Researcher: The target is the HTH-type transcriptional activator HxlR: MDKTDPIYRADCPSRIVLDQIADKWSMMVLEVLREPQRFNAIKRRLDGVTQRVLTQTLRKLERNGMVKRKVLDGRVLGVEYSLTPLGESLQGPFSILFDWTLGNMAAIQDSQRRYDEQNQRRQN

The starting binder is a nanobody, numbered sequentially along its chain: DVQLVESGGGLVQPGGSLRLSCAASGDTSNIKVMGWYRQAPGKQRELVATITDGGKTNYADSVKGRFTISRDNAKNTVYLQMNSLRPEDTAVYYCNALKKTGAITALEYWGQGTLVTVSS

Computed backbone of the complex, before any changes:
Amino acid sequence: MDKTDPIYRADCPSRIVLDQIADKWSMMVLEVLREPQRFNAIKRRLDGVTQRVLTQTLRKLERNGMVKRKVLDGRVLGVEYSLTPLGESLQGPFSILFDWTLGNMAAIQDSQRRYDEQNQRRQN
Amino acid sequence: DVQLVESGGGLVQPGGSLRLSCAASGDTSNIKVMGWYRQAPGKQRELVATITDGGKTNYADSVKGRFTISRDNAKNTVYLQMNSLRPEDTAVYYCNALKKTGAITALEYWGQGTLVTVSS
């Protein structure tokens, strides 16, 4: 009668959604878009992001329903990005997780330092 | 914007006690974490203790049971009560604060340090 432990599937629908929210640039884009922004404004606020990576990130978030594009003025080819209600709803969960990281960041960094020192000794 | 000023360092004999204070001034809104780090001569800066605005604490193994961190949110001040001091606790002690600026963004601030010497 022994039931096995659950198997986590990499391709399950909830896992796919987690992949959209668990990466660096997606989280940062969602933070920047607390107010509507044009592409170059987003890029300027995200230190180190390339145009290719930002384009890919915005397309991913739009495809998943978290970001929307709005063409500004039908005569001027301007595009503005903003959060959908679904995208806005992620700010609370992100803030809770980030608060956890702030409260534990020193302990985690100390653990990393100890691990790295042990591995350095093993290599010597 | 945020400035941290430590006080309370000095010379103490082994087994003695000291209480460090760190006062935050300026725009102190949303300081989520305050803490203490120390750096002994020839060594890297290391964690001593942290405390959140909700009162959750974290301590380095080397100081557990001997040091107590506390925080007065009304005064924007963090304290480190150091008991049963040992020569290896000799270091410059630095105050640290993490101020949340967005859902996933924060700024980090450091004080100038206060010297603690534990010697006979």

How does it sit?

Modeller: It lies against a helical surface. In CDR3, I104 nestles among the target's M27, M28, E31, F94 and F98, and K100 forms a salt bridge with target D99. CDR1 meets target L102, while CDR2 and framework L47 cover the target's G103, A106 and A107. All structures and binding effects here are computed from modelled interfaces, not measured.

Researcher: The first step pairs A103S and A106W in CDR3. Binder A103 touches target S95 and hydrogen-bonds to E31 through its backbone, and binder A106 rests on F98. What happens?

Modeller: The pair is predicted to impair binding severely, and no reliable pose emerges. Tryptophan may be too bulky, but the swaps cannot be separated here. The starting design remains the parent, the best so far, on which each step builds.

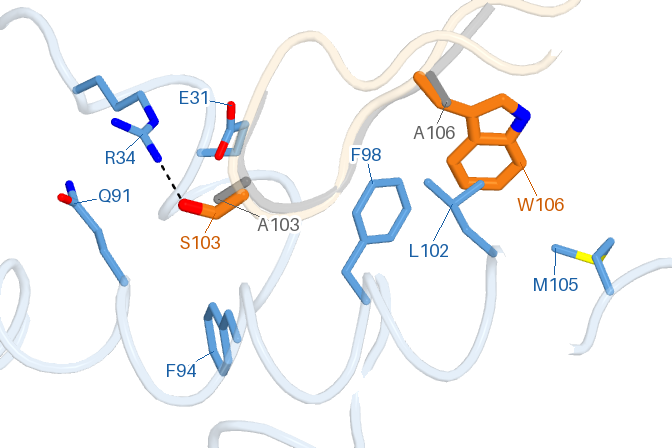
A103S and A106W near target E31 and F98, with old side chains gray, new ones orange and target residues blue. In every panel, a dashed line is a polar contact in that particular model; the description keeps to bonds found in a majority of the models.

Researcher: What about I104V, trimming the isoleucine that contacts target M27, M28, E31, F94 and F98?

Modeller: That is predicted to be neutral, so the parent stays. Valine keeps M27, F94 and F98, which suggests these hydrophobic contacts matter most.

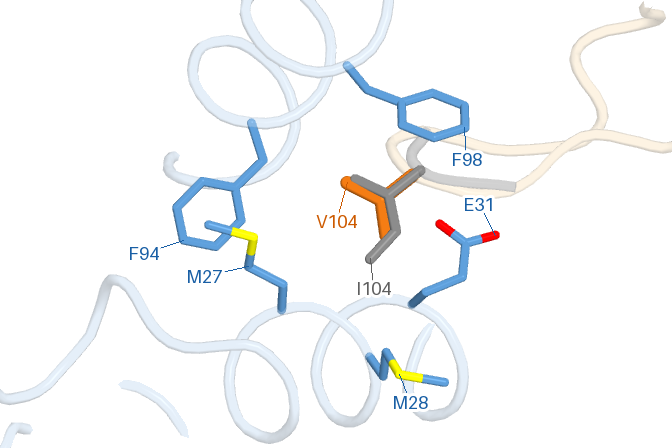
I104V among target M27, F94 and F98.

Researcher: In CDR2, N58 leans on target A107. What does N58Q do?

Modeller: Affinity is expected to stay about level, and the swap is not kept. Glutamine trades that packing for a hydrogen bond to target N104, apparently an even exchange.

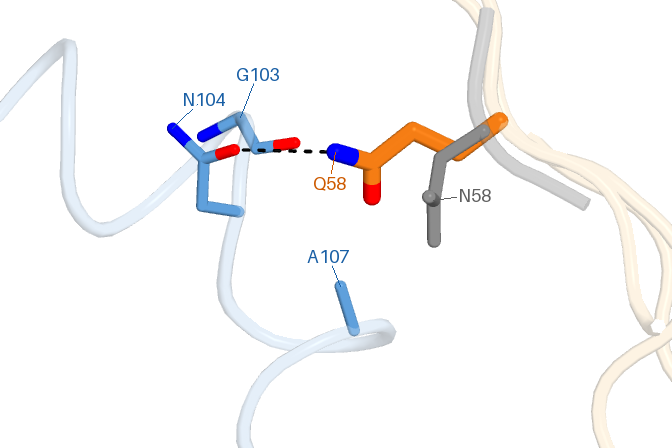
N58Q near target N104 and A107.

Researcher: And T105S in CDR3, where threonine lies against target E31?

Modeller: It is predicted to leave binding much the same, so the parent stands. Serine hydrogen-bonds to E31, but an exposed bond competes with water and may gain little.

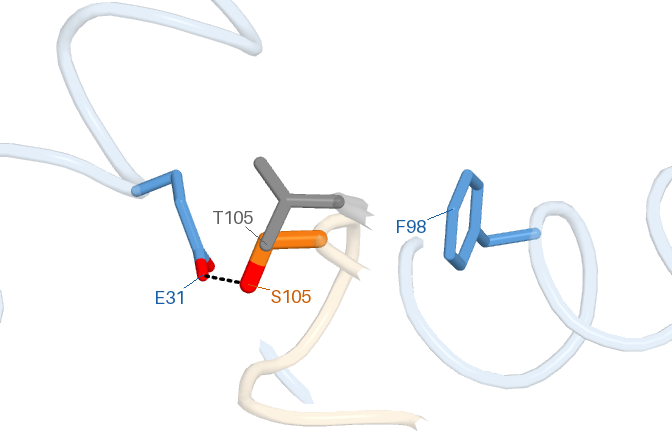
T105S beside target E31 and F98.

Researcher: Suppose N58F replaces the asparagine on target A107, while I104V shortens the side chain in the M27, F94 and F98 pocket.

Modeller: Together they are predicted to improve binding and form the new parent. F58 spreads across the target's A106, A107 and D110, and valine sits as it did earlier. Since I104V alone was neutral, the ring probably supplies the gain by covering the small alanines.

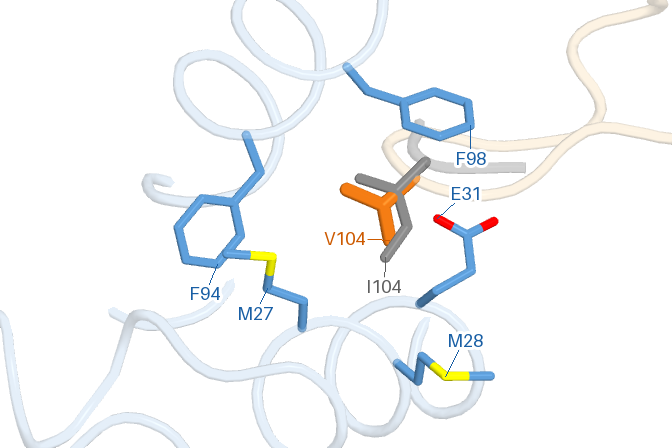
I104V with target M27, M28, F94 and F98.

Researcher: Next come T52Y and V104F. CDR2's T52 touches target G103, and V104 touches M27, F94 and F98.

Modeller: A large drop in affinity is expected, with no dependable pose, so both are discarded. Either ring could crowd a site suited to a smaller residue.

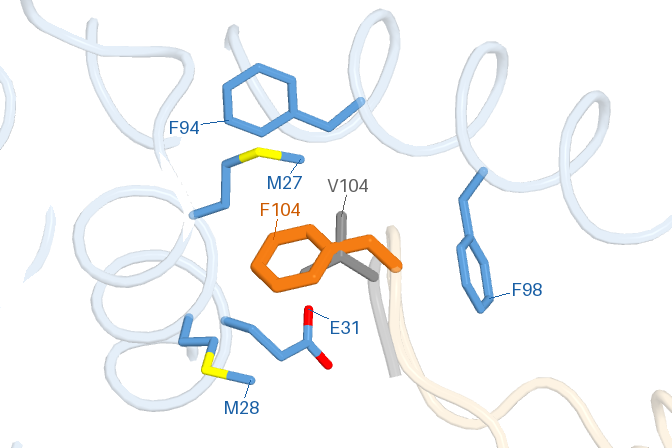
V104F beside target M27, F94 and F98.

Researcher: How does the binder's A106W fare alone, replacing the alanine on target F98?

Modeller: It is predicted to be deleterious and is dropped. Tryptophan reaches target F98 and L102, but binder K100 loses its packing on F98. The large ring seems to displace a useful neighbour.

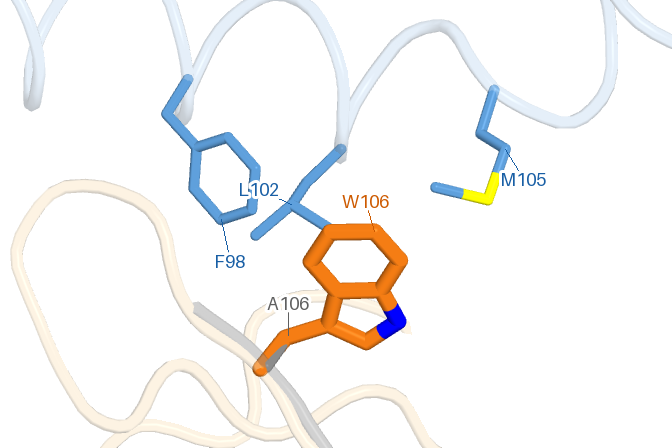
A106W near target F98, L102 and M105.

Researcher: CDR2's K56 hydrogen-bonds to target N104. What about K56L?

Modeller: The prediction is neutral, leaving the parent in place. Leucine only grazes target G103 and N104, while binder A106 picks up target L102. The lysine's bond appears dispensable.

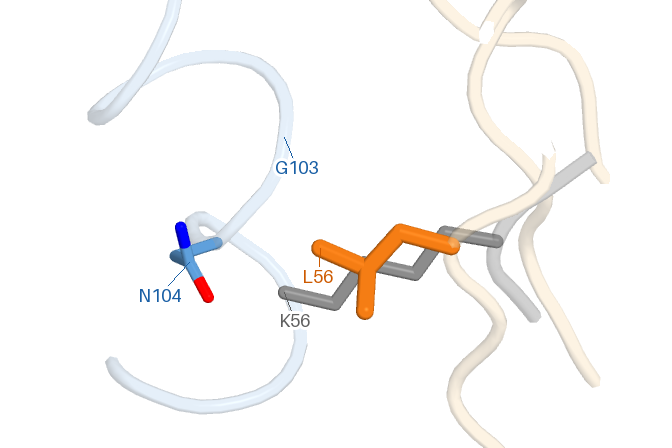
K56L near target G103 and N104.

Researcher: G102 in CDR3 hardly reaches target E31 and R34. What follows from G102N?

Modeller: It is expected to reduce affinity, so glycine stays. Asparagine packs against E31 and binder A106 gains target L102, but binder A103 loses its backbone bond to E31 and V104 loses F98. Glycine may permit a loop shape that other residues disturb.

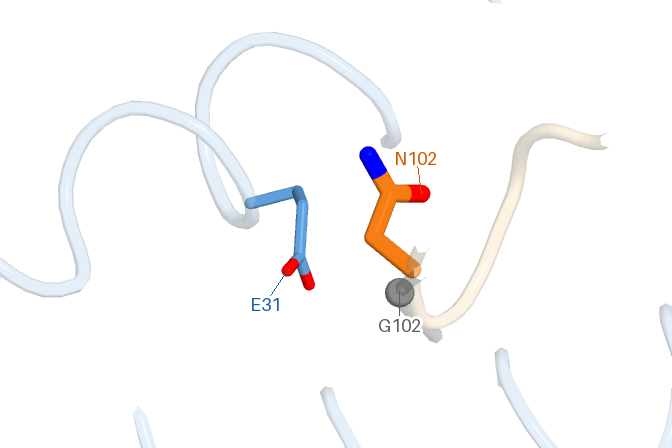
G102N beside target E31.

Researcher: Take F58N with G102L. The phenylalanine covers target A106, A107 and D110, and the glycine skims E31 and R34.

Modeller: This combination is predicted to be strongly deleterious and is set aside. No trustworthy pose remains to inspect. Losing the ring and constraining the loop could both contribute.

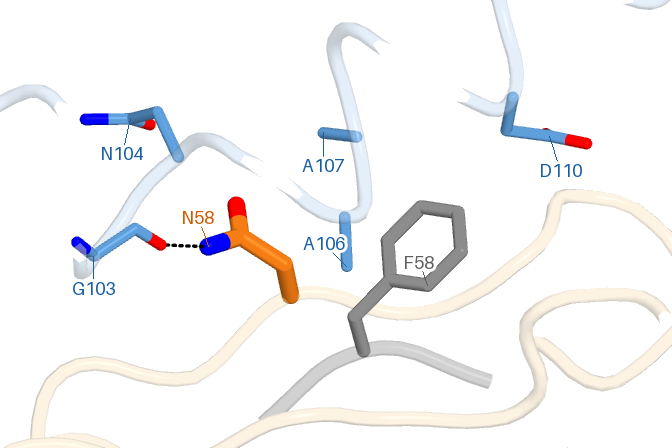
F58N near target A106, A107 and D110.

Researcher: Binder K100 hydrogen-bonds to target S95, lies along F98, D99 and L102, and pairs with D99's charge. What does K100R do?

Modeller: Arginine is predicted to impair binding, so lysine is retained. The salt bridge survives and binder A106 gains target L102, but position 100 loses both S95 and L102. Charge alone seems insufficient, and lysine's slimmer tip probably fits better.

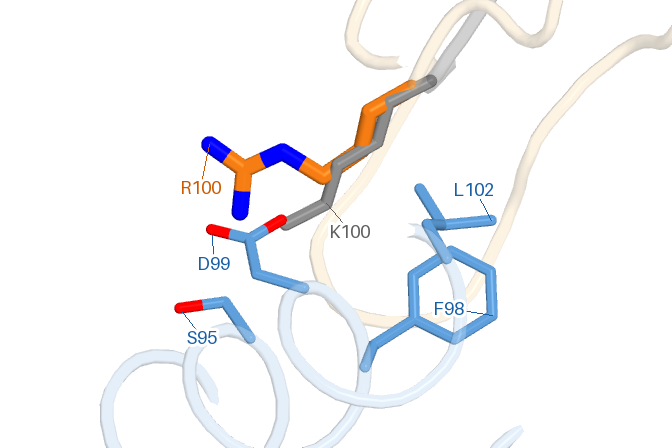
K100R among target S95, F98, D99 and L102.

Researcher: And K56I with K100R, replacing the lysines that bond to target N104 and to S95 and D99, respectively?

Modeller: Lower affinity is expected, and the parent is unchanged. Isoleucine makes no lasting contact, and arginine again loses S95 and L102. Binder K32 gains a salt bridge to D99 and binder A106 meets target L102, apparently without compensating. K100R could account for the loss, given its effect alone.

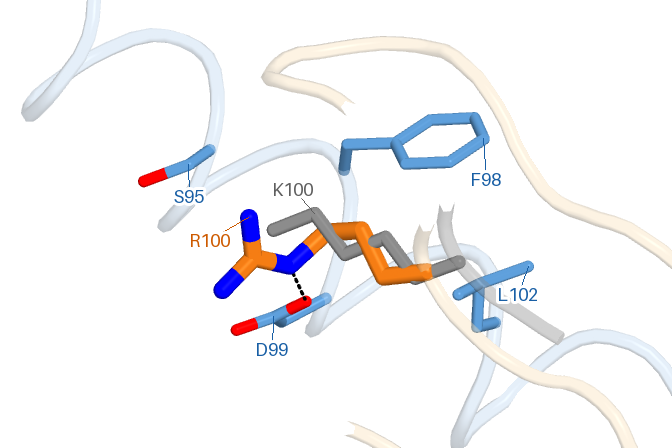
K100R with target S95, F98 and D99.

Researcher: Consider A103I, at the binder alanine that touches target S95 and bonds to E31 through its backbone.

Modeller: That is predicted to be beneficial, and it joins the parent. Isoleucine keeps those contacts and adds target R34, Q91 and F94. Binder V104 gains its own backbone bond to E31, and binder A106 reaches target L102. The branched side chain likely fills spare room and steadies the loop.

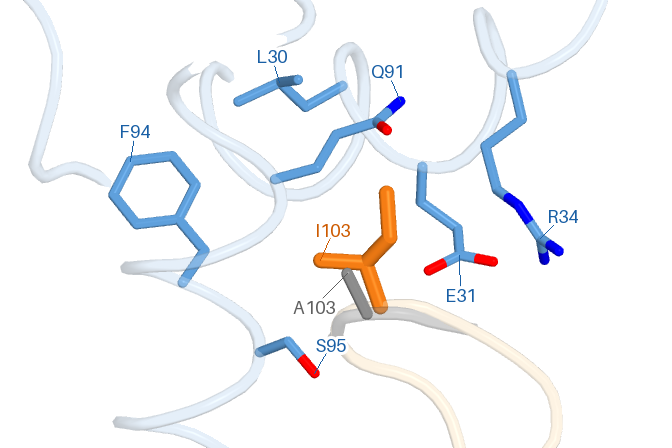
A103I among target E31, R34, Q91, F94 and S95.

Researcher: What of V104Y with A106V? Binder V104 now contacts target M27, E31, F94 and F98, and binder A106 contacts F98 and L102.

Modeller: They are expected to reduce affinity sharply, and neither is kept. Tyrosine touches M27, M28 and F98 but loses F94 and the backbone bond to E31, while valine keeps alanine's partners. Binder K100 gains target L102, but I103 loses R34 and T105 loses E31. Crowding may shift the loop, though neither swap is isolated.

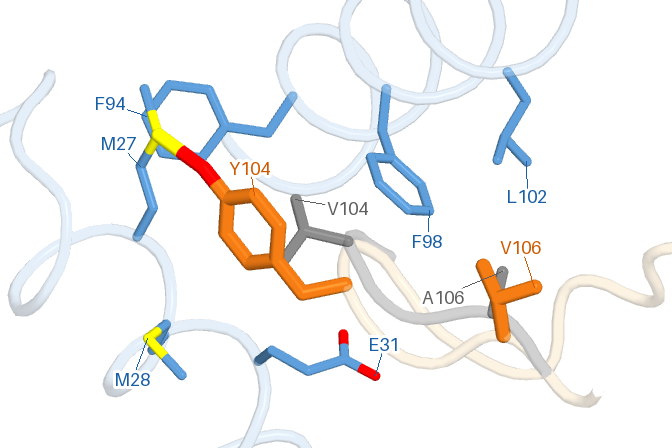
V104Y and A106V near target M27, F94, F98 and L102.

Researcher: How about G102D, at the binder glycine on the fringe of target E31 and R34?

Modeller: Binding is predicted to be impaired, so the parent holds. Aspartate presses against the like-charged E31. Binder V104 gains M28, but I103 loses R34 and both backbone bonds to E31 disappear. Uncharged asparagine also disrupted backbone bonding, so repulsion is probably only part of the cause.

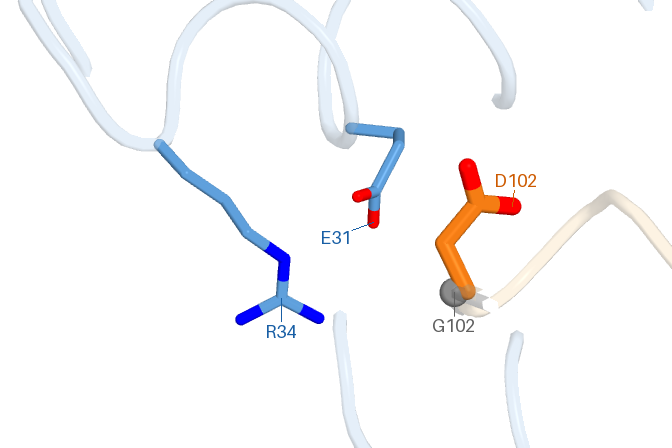
G102D near target E31 and R34.

Researcher: In CDR1, K32 rests on target L102. What does K32R bring?

Modeller: Little change in affinity is expected, and it is not adopted. Arginine keeps L102 and adds a salt bridge to D99, while binder K100 also meets L102. K100 already pairs with D99, so another positive charge may add little.

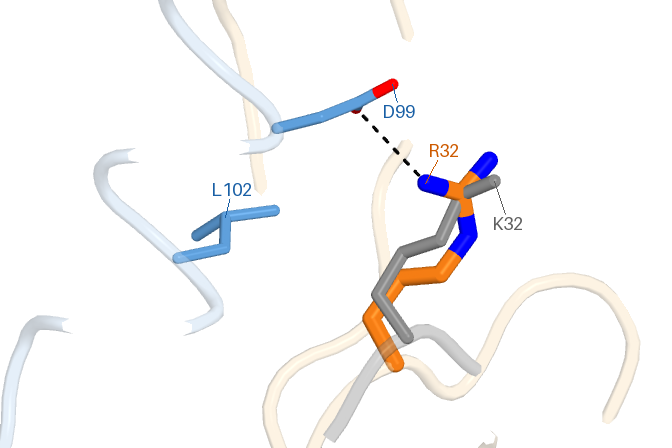
K32R beside target D99 and L102.

Researcher: And T105D, replacing the binder threonine that packs against target E31?

Modeller: It is predicted to enhance affinity and enters the parent. Aspartate only brushes E31 and F98, while binder K100 gains target L102 and V104 gains M28. Its own contacts do not explain the benefit, though the loop may settle differently.

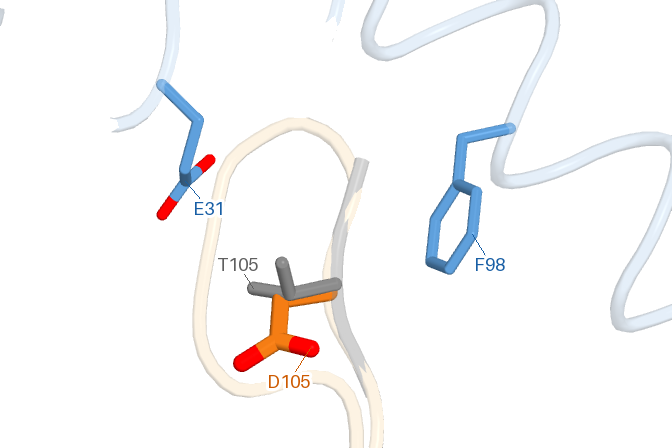
T105D near target E31 and F98.

Researcher: What about I103A with V104I? Binder I103 touches target R34, Q91, F94 and S95, V104 touches M27, M28, F94 and F98, and both backbones bond to E31.

Modeller: The pair is predicted to impair binding greatly and is rejected. Alanine keeps only S95 and its E31 bond, while isoleucine packs like valine but lacks the backbone bond. Lost packing at 103 is a likely cause, though V104I may contribute in this parent.

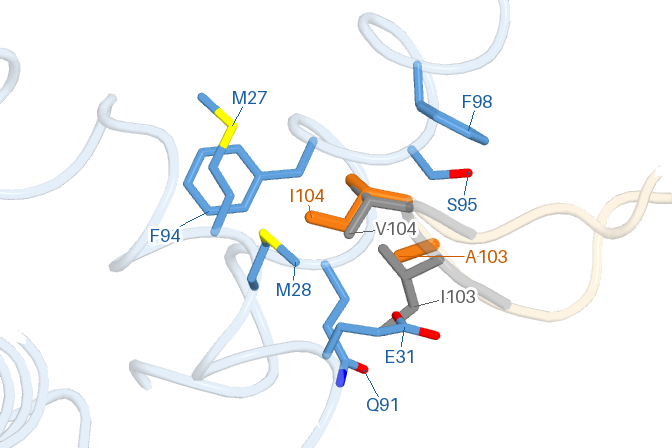
I103A and V104I among target E31, Q91, F94 and F98.

Researcher: Which design is best overall?

Modeller: The one carrying N58F, A103I, I104V and T105D: DVQLVESGGGLVQPGGSLRLSCAASGDTSNIKVMGWYRQAPGKQRELVATITDGGKTFYADSVKGRFTISRDNAKNTVYLQMNSLRPEDTAVYYCNALKKTGIVDALEYWGQGTLVTVSS

It is predicted to bind far better than the start, with moderate confidence in the modelled interface.

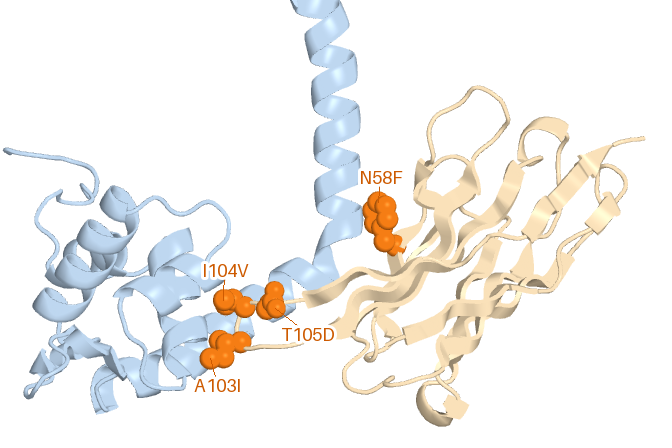
The final complex, with the target pale blue, the binder pale orange and side chains that differ from the start as orange spheres.

Researcher: So what does this target want from a binder?

Modeller: The predictions favor a closely fitted CDR3. That means isoleucine at 103 against target R34, Q91, F94 and S95, and compact valine at 104 against M27, M28, F94 and F98, with both backbones bonding to E31. They favor lysine at 100 for target S95 and D99, glycine at 102, alanine at 106 and, for unclear reasons, aspartate at 105. In CDR2, they favor phenylalanine at 58 over the target's A106, A107 and D110.

They argue against replacing binder G102, arginine at 100 and tryptophan at 106. Aromatic rings at 52 or 104 also look risky, though they appear only in paired swaps. Added polar contacts at binder positions 32, 58 and 105 bring little predicted gain.